Designing a nanobody against a DUF4314 domain-containing protein

The nanobody covers a patch of strands and loops on a DUF4314 domain-containing protein from Ruminococcus flavefaciens. This surface includes the target's N-terminus and mixes hydrophobic, polar and charged side chains. Every structure and outcome here comes from computation, and none from an experiment.

Target sequence: MQFPNERQLQALRERYPVGTRIRLIRMADDIAPVPPGTTGTVAIIDDAGNIHMKWDNGRSLALIEGADEFEVISGG

Starting nanobody: EVQLVESGGGLVQPGGSLRLSCAASGRPFNVYLMGWYRQAPGKGRELVAGIYASNGQTGYADSVKGRFTISRDNAKNTLYLQMNSLRPEDTAVYYCAFTEDLEGADYPELNYYWGQGTLVTVSS

Here is the predicted structure of the unmutated complex.
Amino acid sequence: MQFPNERQLQALRERYPVGTRIRLIRMADDIAPVPPGTTGTVAIIDDAGNIHMKWDNGRSLALIEGADEFEVISGG
Amino acid sequence: EVQLVESGGGLVQPGGSLRLSCAASGRPFNVYLMGWYRQAPGKGRELVAGIYASNGQTGYADSVKGRFTISRDNAKNTLYLQMNSLRPEDTAVYYCAFTEDLEGADYPELNYYWGQGTLVTVSS
């Protein structure tokens, strides 16, 4: 897979700043997945473009934009 | 405690090859990405290659895709970066890094284990 470049990373961090509230729609990886509908908060976006989440159910699995489906929920 | 020691850097001509090694000691609990970064003088660091610990999937920066290959030898606890078709713009200090998700935190925290770096110079 291809890692994001600096411009793509900056755009990702601007779209999902720390504290953004997210609802999961679907994860591509089916090994021990977070259930659809689970909500959480963006914690960190790393250099590989993984969006590390503090999910409300206590899970910490990261999201990958373009691979996983999720939506920003208001109330930021 | 995890410690990473890089080796294999040096001076090489354009078009040449080098193989970097990263010897790891200690046992990280929750490593999720094992990677190679590079930093050219006066520039920020760049993730150039990585292996996801969970499934072994590899990723590459576009600038090195097709020329660099990351691999791992679990028996030797060593991460490799094979660098082929080297160009002057690949000149940098290369760092091995393991990224760990800290277990037990109420909020995701990333812990990075860094090596000391190994210099790669690509020049005539």

Numbering runs sequentially along each chain and follows no antibody scheme. Each step mutates the template, meaning the best design so far, and is compared with it. Mutations are always in the binder, whose variable loops are CDR1, CDR2 and CDR3.

1. What does p.Gly104Thr do in CDR3? Predicted affinity falls, and the template stays. Gly104 has no steady contact with the target, and with threonine there the binder has no reliable placement. No lost contact explains this, though a branched residue may restrict this version of the loop.

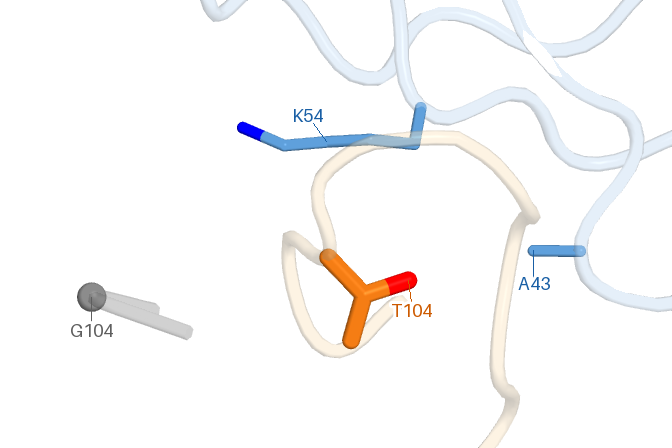
The p.Gly104Thr variant is overlaid on the template's pose near target Ala43 and Lys54, with the old side chain gray, the new orange and target residues blue. The close-ups each come from a single predicted structure, whose polar contacts are dashed; a bond that most other predictions lack is treated as absent in the text.

2. How does p.Tyr52Phe + p.Thr58Phe + p.Asp106Tyr fare across CDR2 and CDR3? It is predicted to impair binding severely and is dropped. In the template, Tyr52 rests against target Met1, Phe3 and Asn50 and hydrogen-bonds to Asn50. Thr58 pairs its backbone with that of Met1, and Asp106 makes a backbone hydrogen bond to target Lys54. The variant cannot be placed with confidence. Losing the tyrosine hydroxyl may matter, but no mutation is isolated.

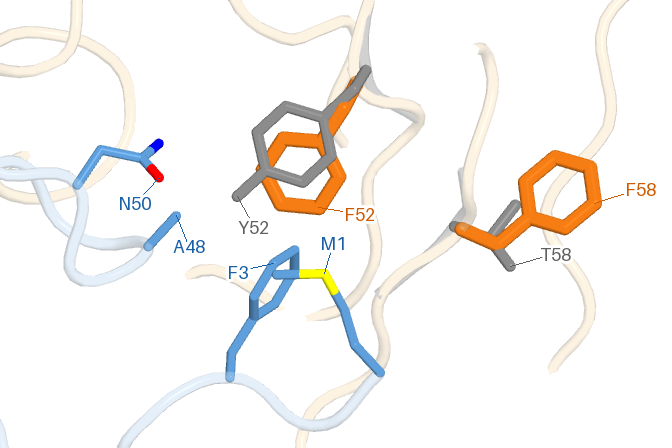
The overlay shows p.Tyr52Phe + p.Thr58Phe on the template's pose, with target Met1, Phe3, Ala48 and Asn50.

3. What follows from p.Ala105Arg in CDR3? Predicted affinity is about the same, so the template stands. Ala105 makes no lasting contact, and arginine only grazes target Lys54. The position probably faces mostly solvent, where a long charged side chain gains and costs little.

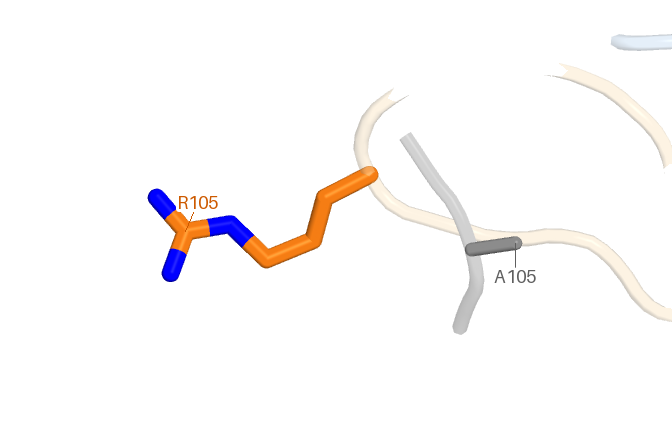
In this view of p.Ala105Arg, no target residue is near enough to draw.

4. What happens with p.Thr58Ile + p.Thr99Leu + p.Asp101Glu? Predicted affinity rises, and this becomes the template. In CDR2, Ile58 keeps the backbone hydrogen bond to target Met1, which needs no particular side chain. In CDR3, neither threonine nor leucine at 99 holds a steady contact, and Glu101 trades the aspartate's hydrogen bond with target Ser60 for light contact with His52 and Ser60. These contacts do not explain the gain.

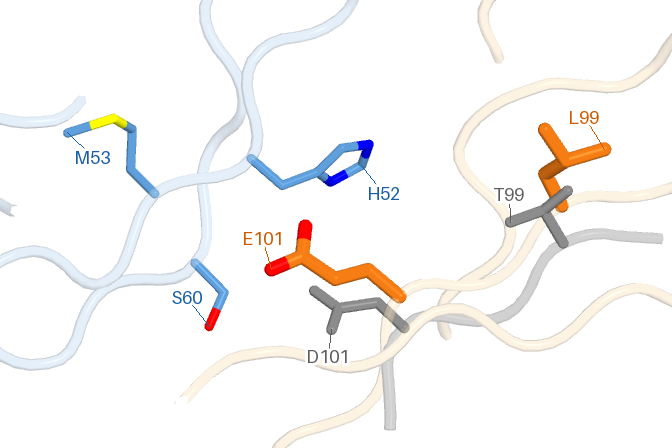
Here p.Asp101Glu + p.Thr99Leu appears with target His52, Met53 and Ser60.

5. How does p.Gly59Leu in CDR2 turn out? Predicted affinity falls sharply, and the mutation is discarded. Gly59 brushes target Met1 and Phe3, while the leucine variant finds no dependable binding position. The neighboring binder residues 58 and 60 both hydrogen-bond to the target's backbone, so a side chain between them may push the chains apart.

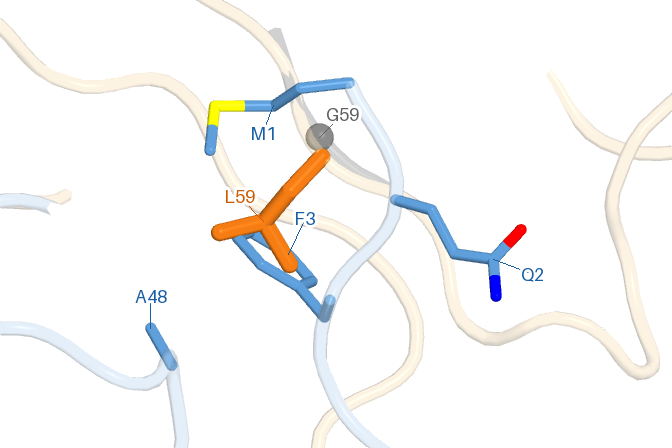
The p.Gly59Leu variant is laid over the template's pose beside target Met1, Gln2, Phe3 and Ala48.

6. What is the effect of p.Gly50Val, also in CDR2? It is predicted to impair binding greatly, and the template is unchanged. Gly50 lies just within reach of target Phe3, and with valine the placement becomes uncertain. The glycine probably leaves room for the target's ring, so a light contact need not mean space to fill.

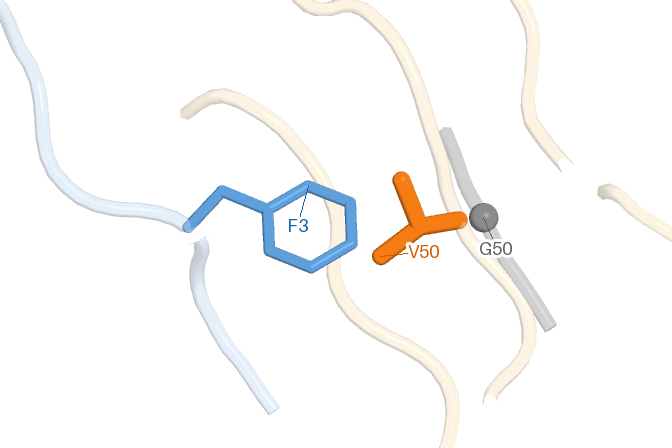
Target Phe3 is drawn with p.Gly50Val, superimposed on the template's pose.

7. Where does p.Leu33Trp + p.Gly50Asp + p.Gly59Thr lead? Predicted affinity falls steeply, and the set is left behind. Leu33 in CDR1 lightly meets target Ala48, and the glycines sit by the target's N-terminal residues. All three positions grow, and no trustworthy complex emerges. Crowding would fit steps 5 and 6, although the blame cannot be divided.

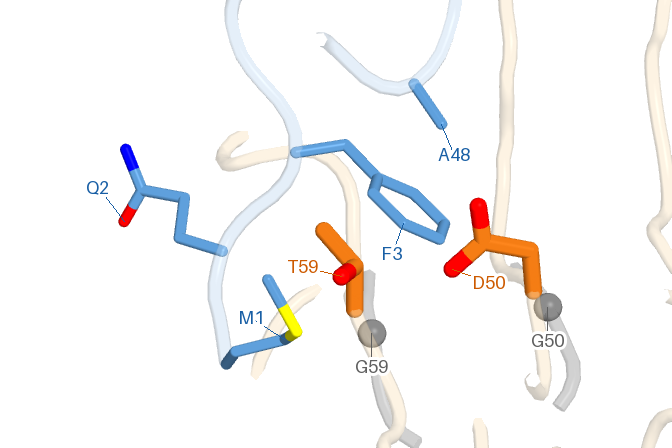
The overlay places p.Gly59Thr + p.Gly50Asp on the template's pose near target Met1, Gln2, Phe3 and Ala48.

8. What does p.Tyr112Trp do late in CDR3? It is predicted to impair binding heavily, so tyrosine stays. Tyr112 makes only glancing contact with target Asp47, and the tryptophan variant has no well-defined position on the target. The larger ring may fit poorly, and it lacks a hydroxyl to offer the carboxylate.

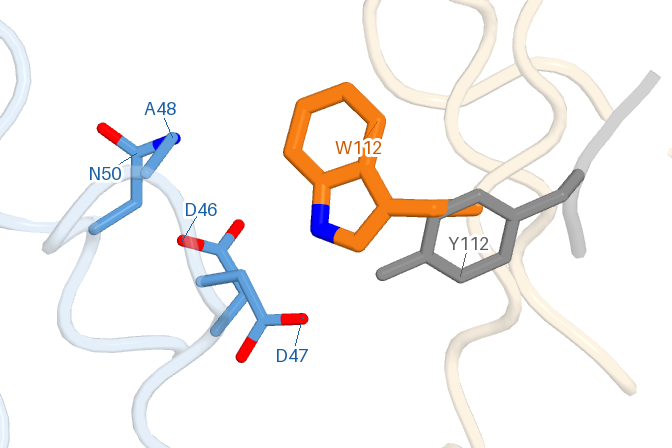
This close-up shows p.Tyr112Trp with target Asp46, Asp47, Ala48 and Asn50.

9. How does p.Leu110Tyr in CDR3 compare? Predicted affinity falls, and leucine is retained. Both side chains lie against target Ile44, Asp46 and His52, and the variant even adds contact between binder Pro108 and target Ser60. The contacts leave the loss unexplained, though leucine may match the shape of this spot better than a flat ring.

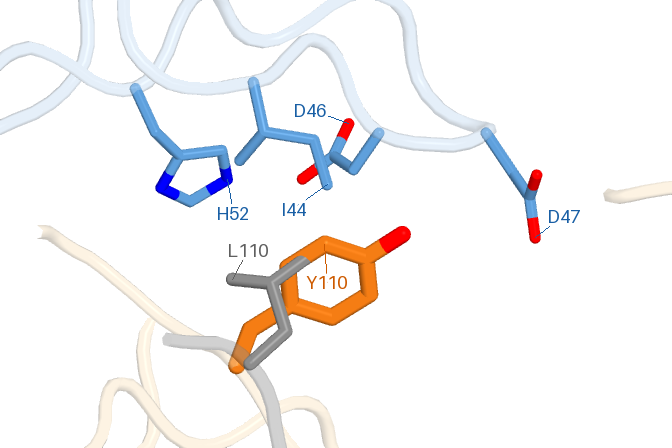
Target Ile44, Asp46, Asp47 and His52 are shown around p.Leu110Tyr.

10. What comes of p.Gly104Thr + p.Tyr107Thr + p.Pro108Ile, all in CDR3? The combination is predicted to improve binding and becomes the template. Thr104 now makes a backbone hydrogen bond to target Lys54, as does binder Ala105, and binder Glu103 forms a salt bridge with that lysine. Thr107 only skims Ala43 and Lys54, where tyrosine leaned on both and on Thr41. Ile108 keeps the proline's contacts with Ala43 and Lys54 but not Met53. The loop seems to resettle around the lysine. No single mutation earns the credit, and comparison with step 1 suggests that the effect of Thr104 depends on its surroundings.

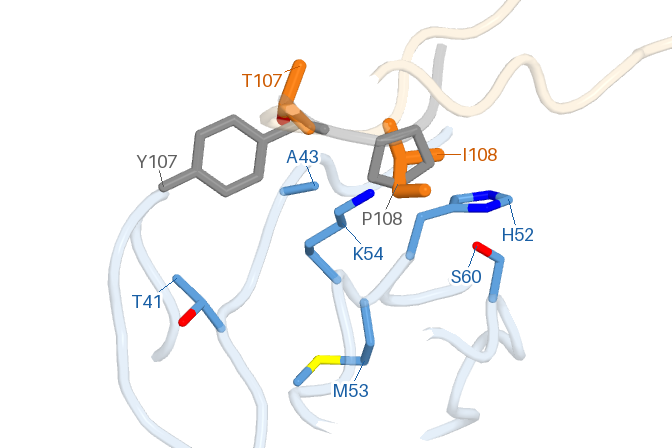
Here p.Pro108Ile + p.Tyr107Thr is drawn with target Thr41, Ala43, His52, Met53, Lys54 and Ser60.

11. What does p.Glu101Val bring to CDR3? Predicted affinity rises, and valine is carried forward. In the current template, Glu101 both touches and hydrogen-bonds to target His52, whereas valine keeps only the close contact. Binder Tyr32 gives up hydrogen bonds to Asp46 and His52 and settles against Asn50. Binder Tyr52 gains contact with Met1 and Phe3, while binder Leu47 loses contact with target Asp47. A small nonpolar group may cover the histidine without the cost of stripping water from a charge.

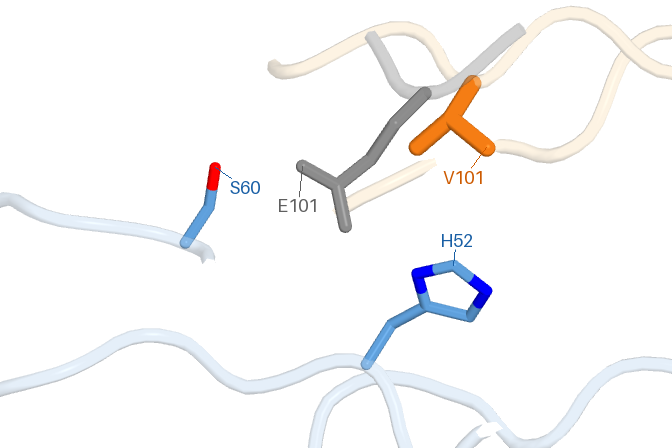
The view shows p.Glu101Val beside target His52 and Ser60.

12. How does p.Ile58Thr + p.Glu103Ser + p.Thr107Phe fare? Predicted affinity hardly moves, and the template stays. Restoring threonine at 58 preserves the backbone bond to target Met1. Ser103 hydrogen-bonds to target Lys54, replacing the glutamate's salt bridge and giving up its contacts with Ser60. Phe107, like threonine, only brushes Lys54. Unless opposing effects cancel, the salt bridge appears replaceable by a neutral polar contact.

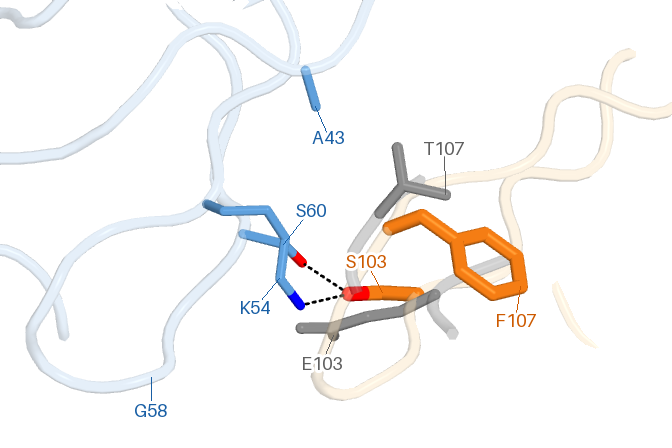
Target Ala43, Lys54, Gly58 and Ser60 accompany p.Glu103Ser + p.Thr107Phe.

13. What happens with p.Glu103Asp alone? Predicted binding is essentially unchanged, and glutamate remains. Aspartate keeps the salt bridge to target Lys54 and both hydrogen-bonds to and rests against Ser60. The loop apparently accommodates an acid that is one carbon shorter.

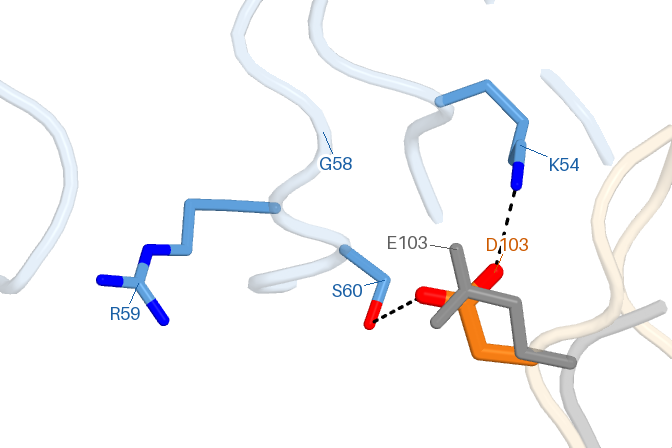
This close-up shows p.Glu103Asp with target Lys54, Gly58, Arg59 and Ser60.

14. What is the result of p.Leu33Asp + p.Gly50Trp + p.Ile108Gly, spanning all three CDRs? Predicted affinity falls a long way, and none is kept. Leu33 lightly touches target Phe3 and Ala48, whereas Asp33 hydrogen-bonds to Asn50 but brings its negative charge near target Asp46. Trp50 presses against Phe3 and Ala48, while binder Tyr32 loses Asn50 and His52. Gly108 makes a backbone bond to Ala43 but gives up the isoleucine's cover of Ala43, Ile44, His52 and Lys54. Repulsion, crowding and lost nonpolar contact could each contribute.

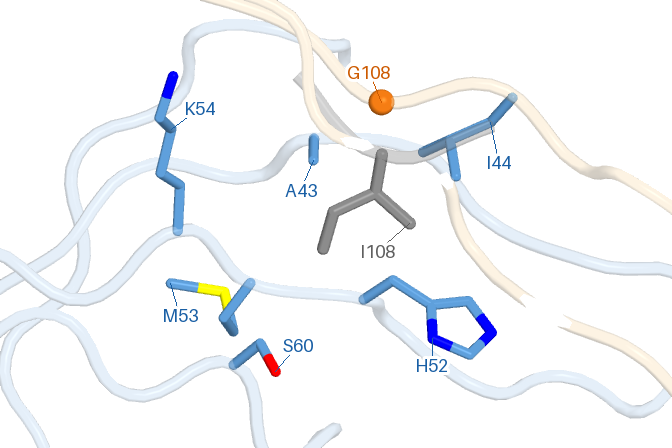
Here p.Ile108Gly appears with target Ala43, Ile44, His52, Met53, Lys54 and Ser60.

15. How does p.Gln57Ile + p.Ile108Trp + p.Tyr112Asn turn out? It is predicted to impair binding severely and is set aside. Ile57 in CDR2 meets target Met1 as glutamine does. Trp108 retains Ala43 and Lys54 but loses Ile44 and His52, and Asn112 lacks the hydrogen bond that Tyr112 now makes to target Asp47. Bonds from binder Glu103 to Ser60 and Thr104 to Lys54 also disappear. The CDR3 mutations are the likelier causes, though neither is tested alone.

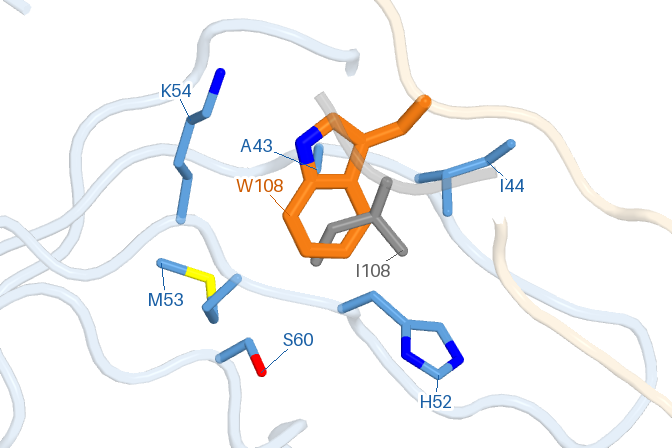
Target Ala43, Ile44, His52, Met53, Lys54 and Ser60 are drawn around p.Ile108Trp.

16. What does p.Tyr32Ser do in CDR1? Predicted affinity falls sharply, so the template holds. Tyr32 lies against target Asn50 and His52, while serine scarcely reaches His52. Binder Tyr52 gains contact with Ala48, including a hydrogen bond to its backbone, and binder Gln57 loses Met1. Removing the ring probably leaves a gap that these adjustments cannot make up for.

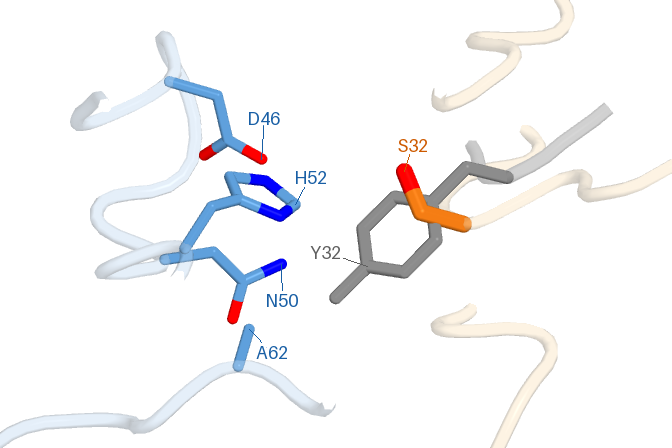
The view shows p.Tyr32Ser with target Asp46, Asn50, His52 and Ala62.

17. What follows from p.Tyr52Lys + p.Leu99Gly + p.Thr104Arg? The set is predicted to impair binding greatly and is not adopted. Binder Lys52 merely grazes target Asn50, Ala62 and Ile64, losing the tyrosine's hydrogen bond to Asn50 and its contact with Met1 and Phe3. Gly99 loses the contact Leu99 now makes with Asp46, while Arg104 keeps the backbone bond to Lys54. Elsewhere, binder Val101 leaves His52 and Ile108 leaves Ile44, despite some new contacts nearby. Lost side-chain contact at 52 and 99 is a plausible cause, but the effects cannot be separated.

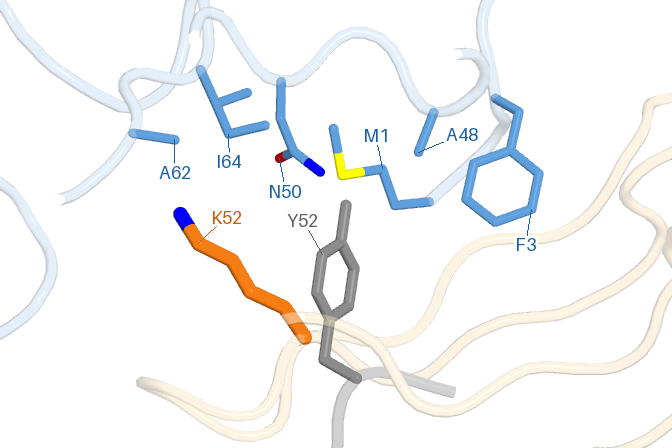
Here p.Tyr52Lys is drawn with target Met1, Phe3, Ala48, Asn50, Ala62 and Ile64.

18. How does p.Tyr32Phe in CDR1 compare? Predicted affinity stays about level, and the template is kept. Phenylalanine covers target Asn50 and His52 as tyrosine does, although binder Tyr37 loses its hydrogen bond to Asp47. Read with step 16, this suggests that the ring matters at position 32 and the hydroxyl is dispensable.

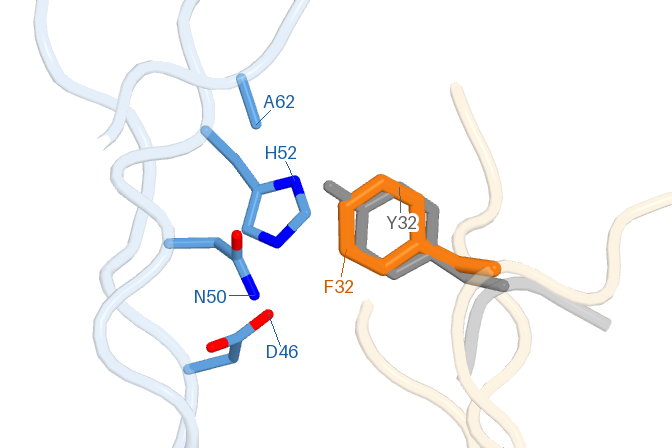
This close-up shows p.Tyr32Phe with target Asp46, Asn50, His52 and Ala62.

The best design overall comes from step 11 and carries p.Thr58Ile + p.Thr99Leu + p.Asp101Val + p.Gly104Thr + p.Tyr107Thr + p.Pro108Ile. Its predicted affinity is far above that of the starting nanobody, and its interface is modelled with moderate confidence.

Final nanobody: EVQLVESGGGLVQPGGSLRLSCAASGRPFNVYLMGWYRQAPGKGRELVAGIYASNGQIGYADSVKGRFTISRDNAKNTLYLQMNSLRPEDTAVYYCAFLEVLETADTIELNYYWGQGTLVTVSS

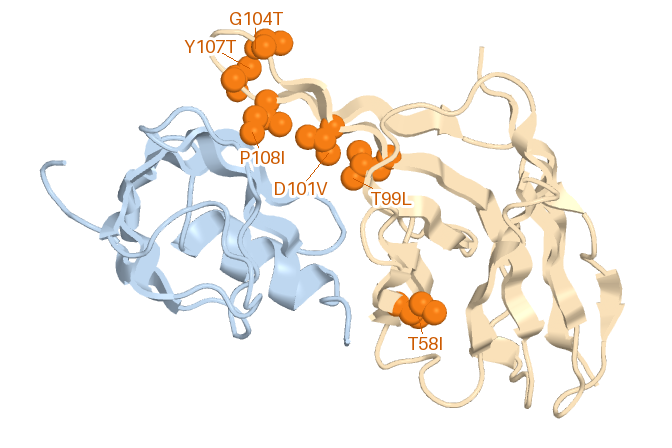
The whole final complex has the target in pale blue, the binder in pale orange and side chains that differ from the start as orange spheres.

At the target's N-terminus, the predictions favor a close approach. Binder Ile58 and Tyr60 pair backbones with target Met1, and Tyr60 also with Phe3. Binder Leu47, Tyr52, Gln57 and Asp62 add side-chain contact along this stretch, and Tyr52 also hydrogen-bonds to Asn50. Glycine is preferred at binder positions 50 and 59.

Across the target's strands, the predictions favor an aromatic ring at binder position 32 against Asn50 and His52, and a small nonpolar residue at 101 against His52. Medium aliphatic side chains at 99, 108 and 110 cover the surface around Ala43, Ile44 and Asp46. Binder Tyr37 and Tyr112 offer hydrogen bonds to target Asp47, while target Lys54 takes a backbone bond from position 104 and an acid, or perhaps serine, at 103.

The predictions argue against side chains at 50 or 59, serine at 32, tyrosine at 110 and tryptophan at 112. With less certainty, since these mutations come only in groups, they also disfavor replacing Tyr52, putting glycine or tryptophan at 108, and placing an acid at 33 near target Asp46.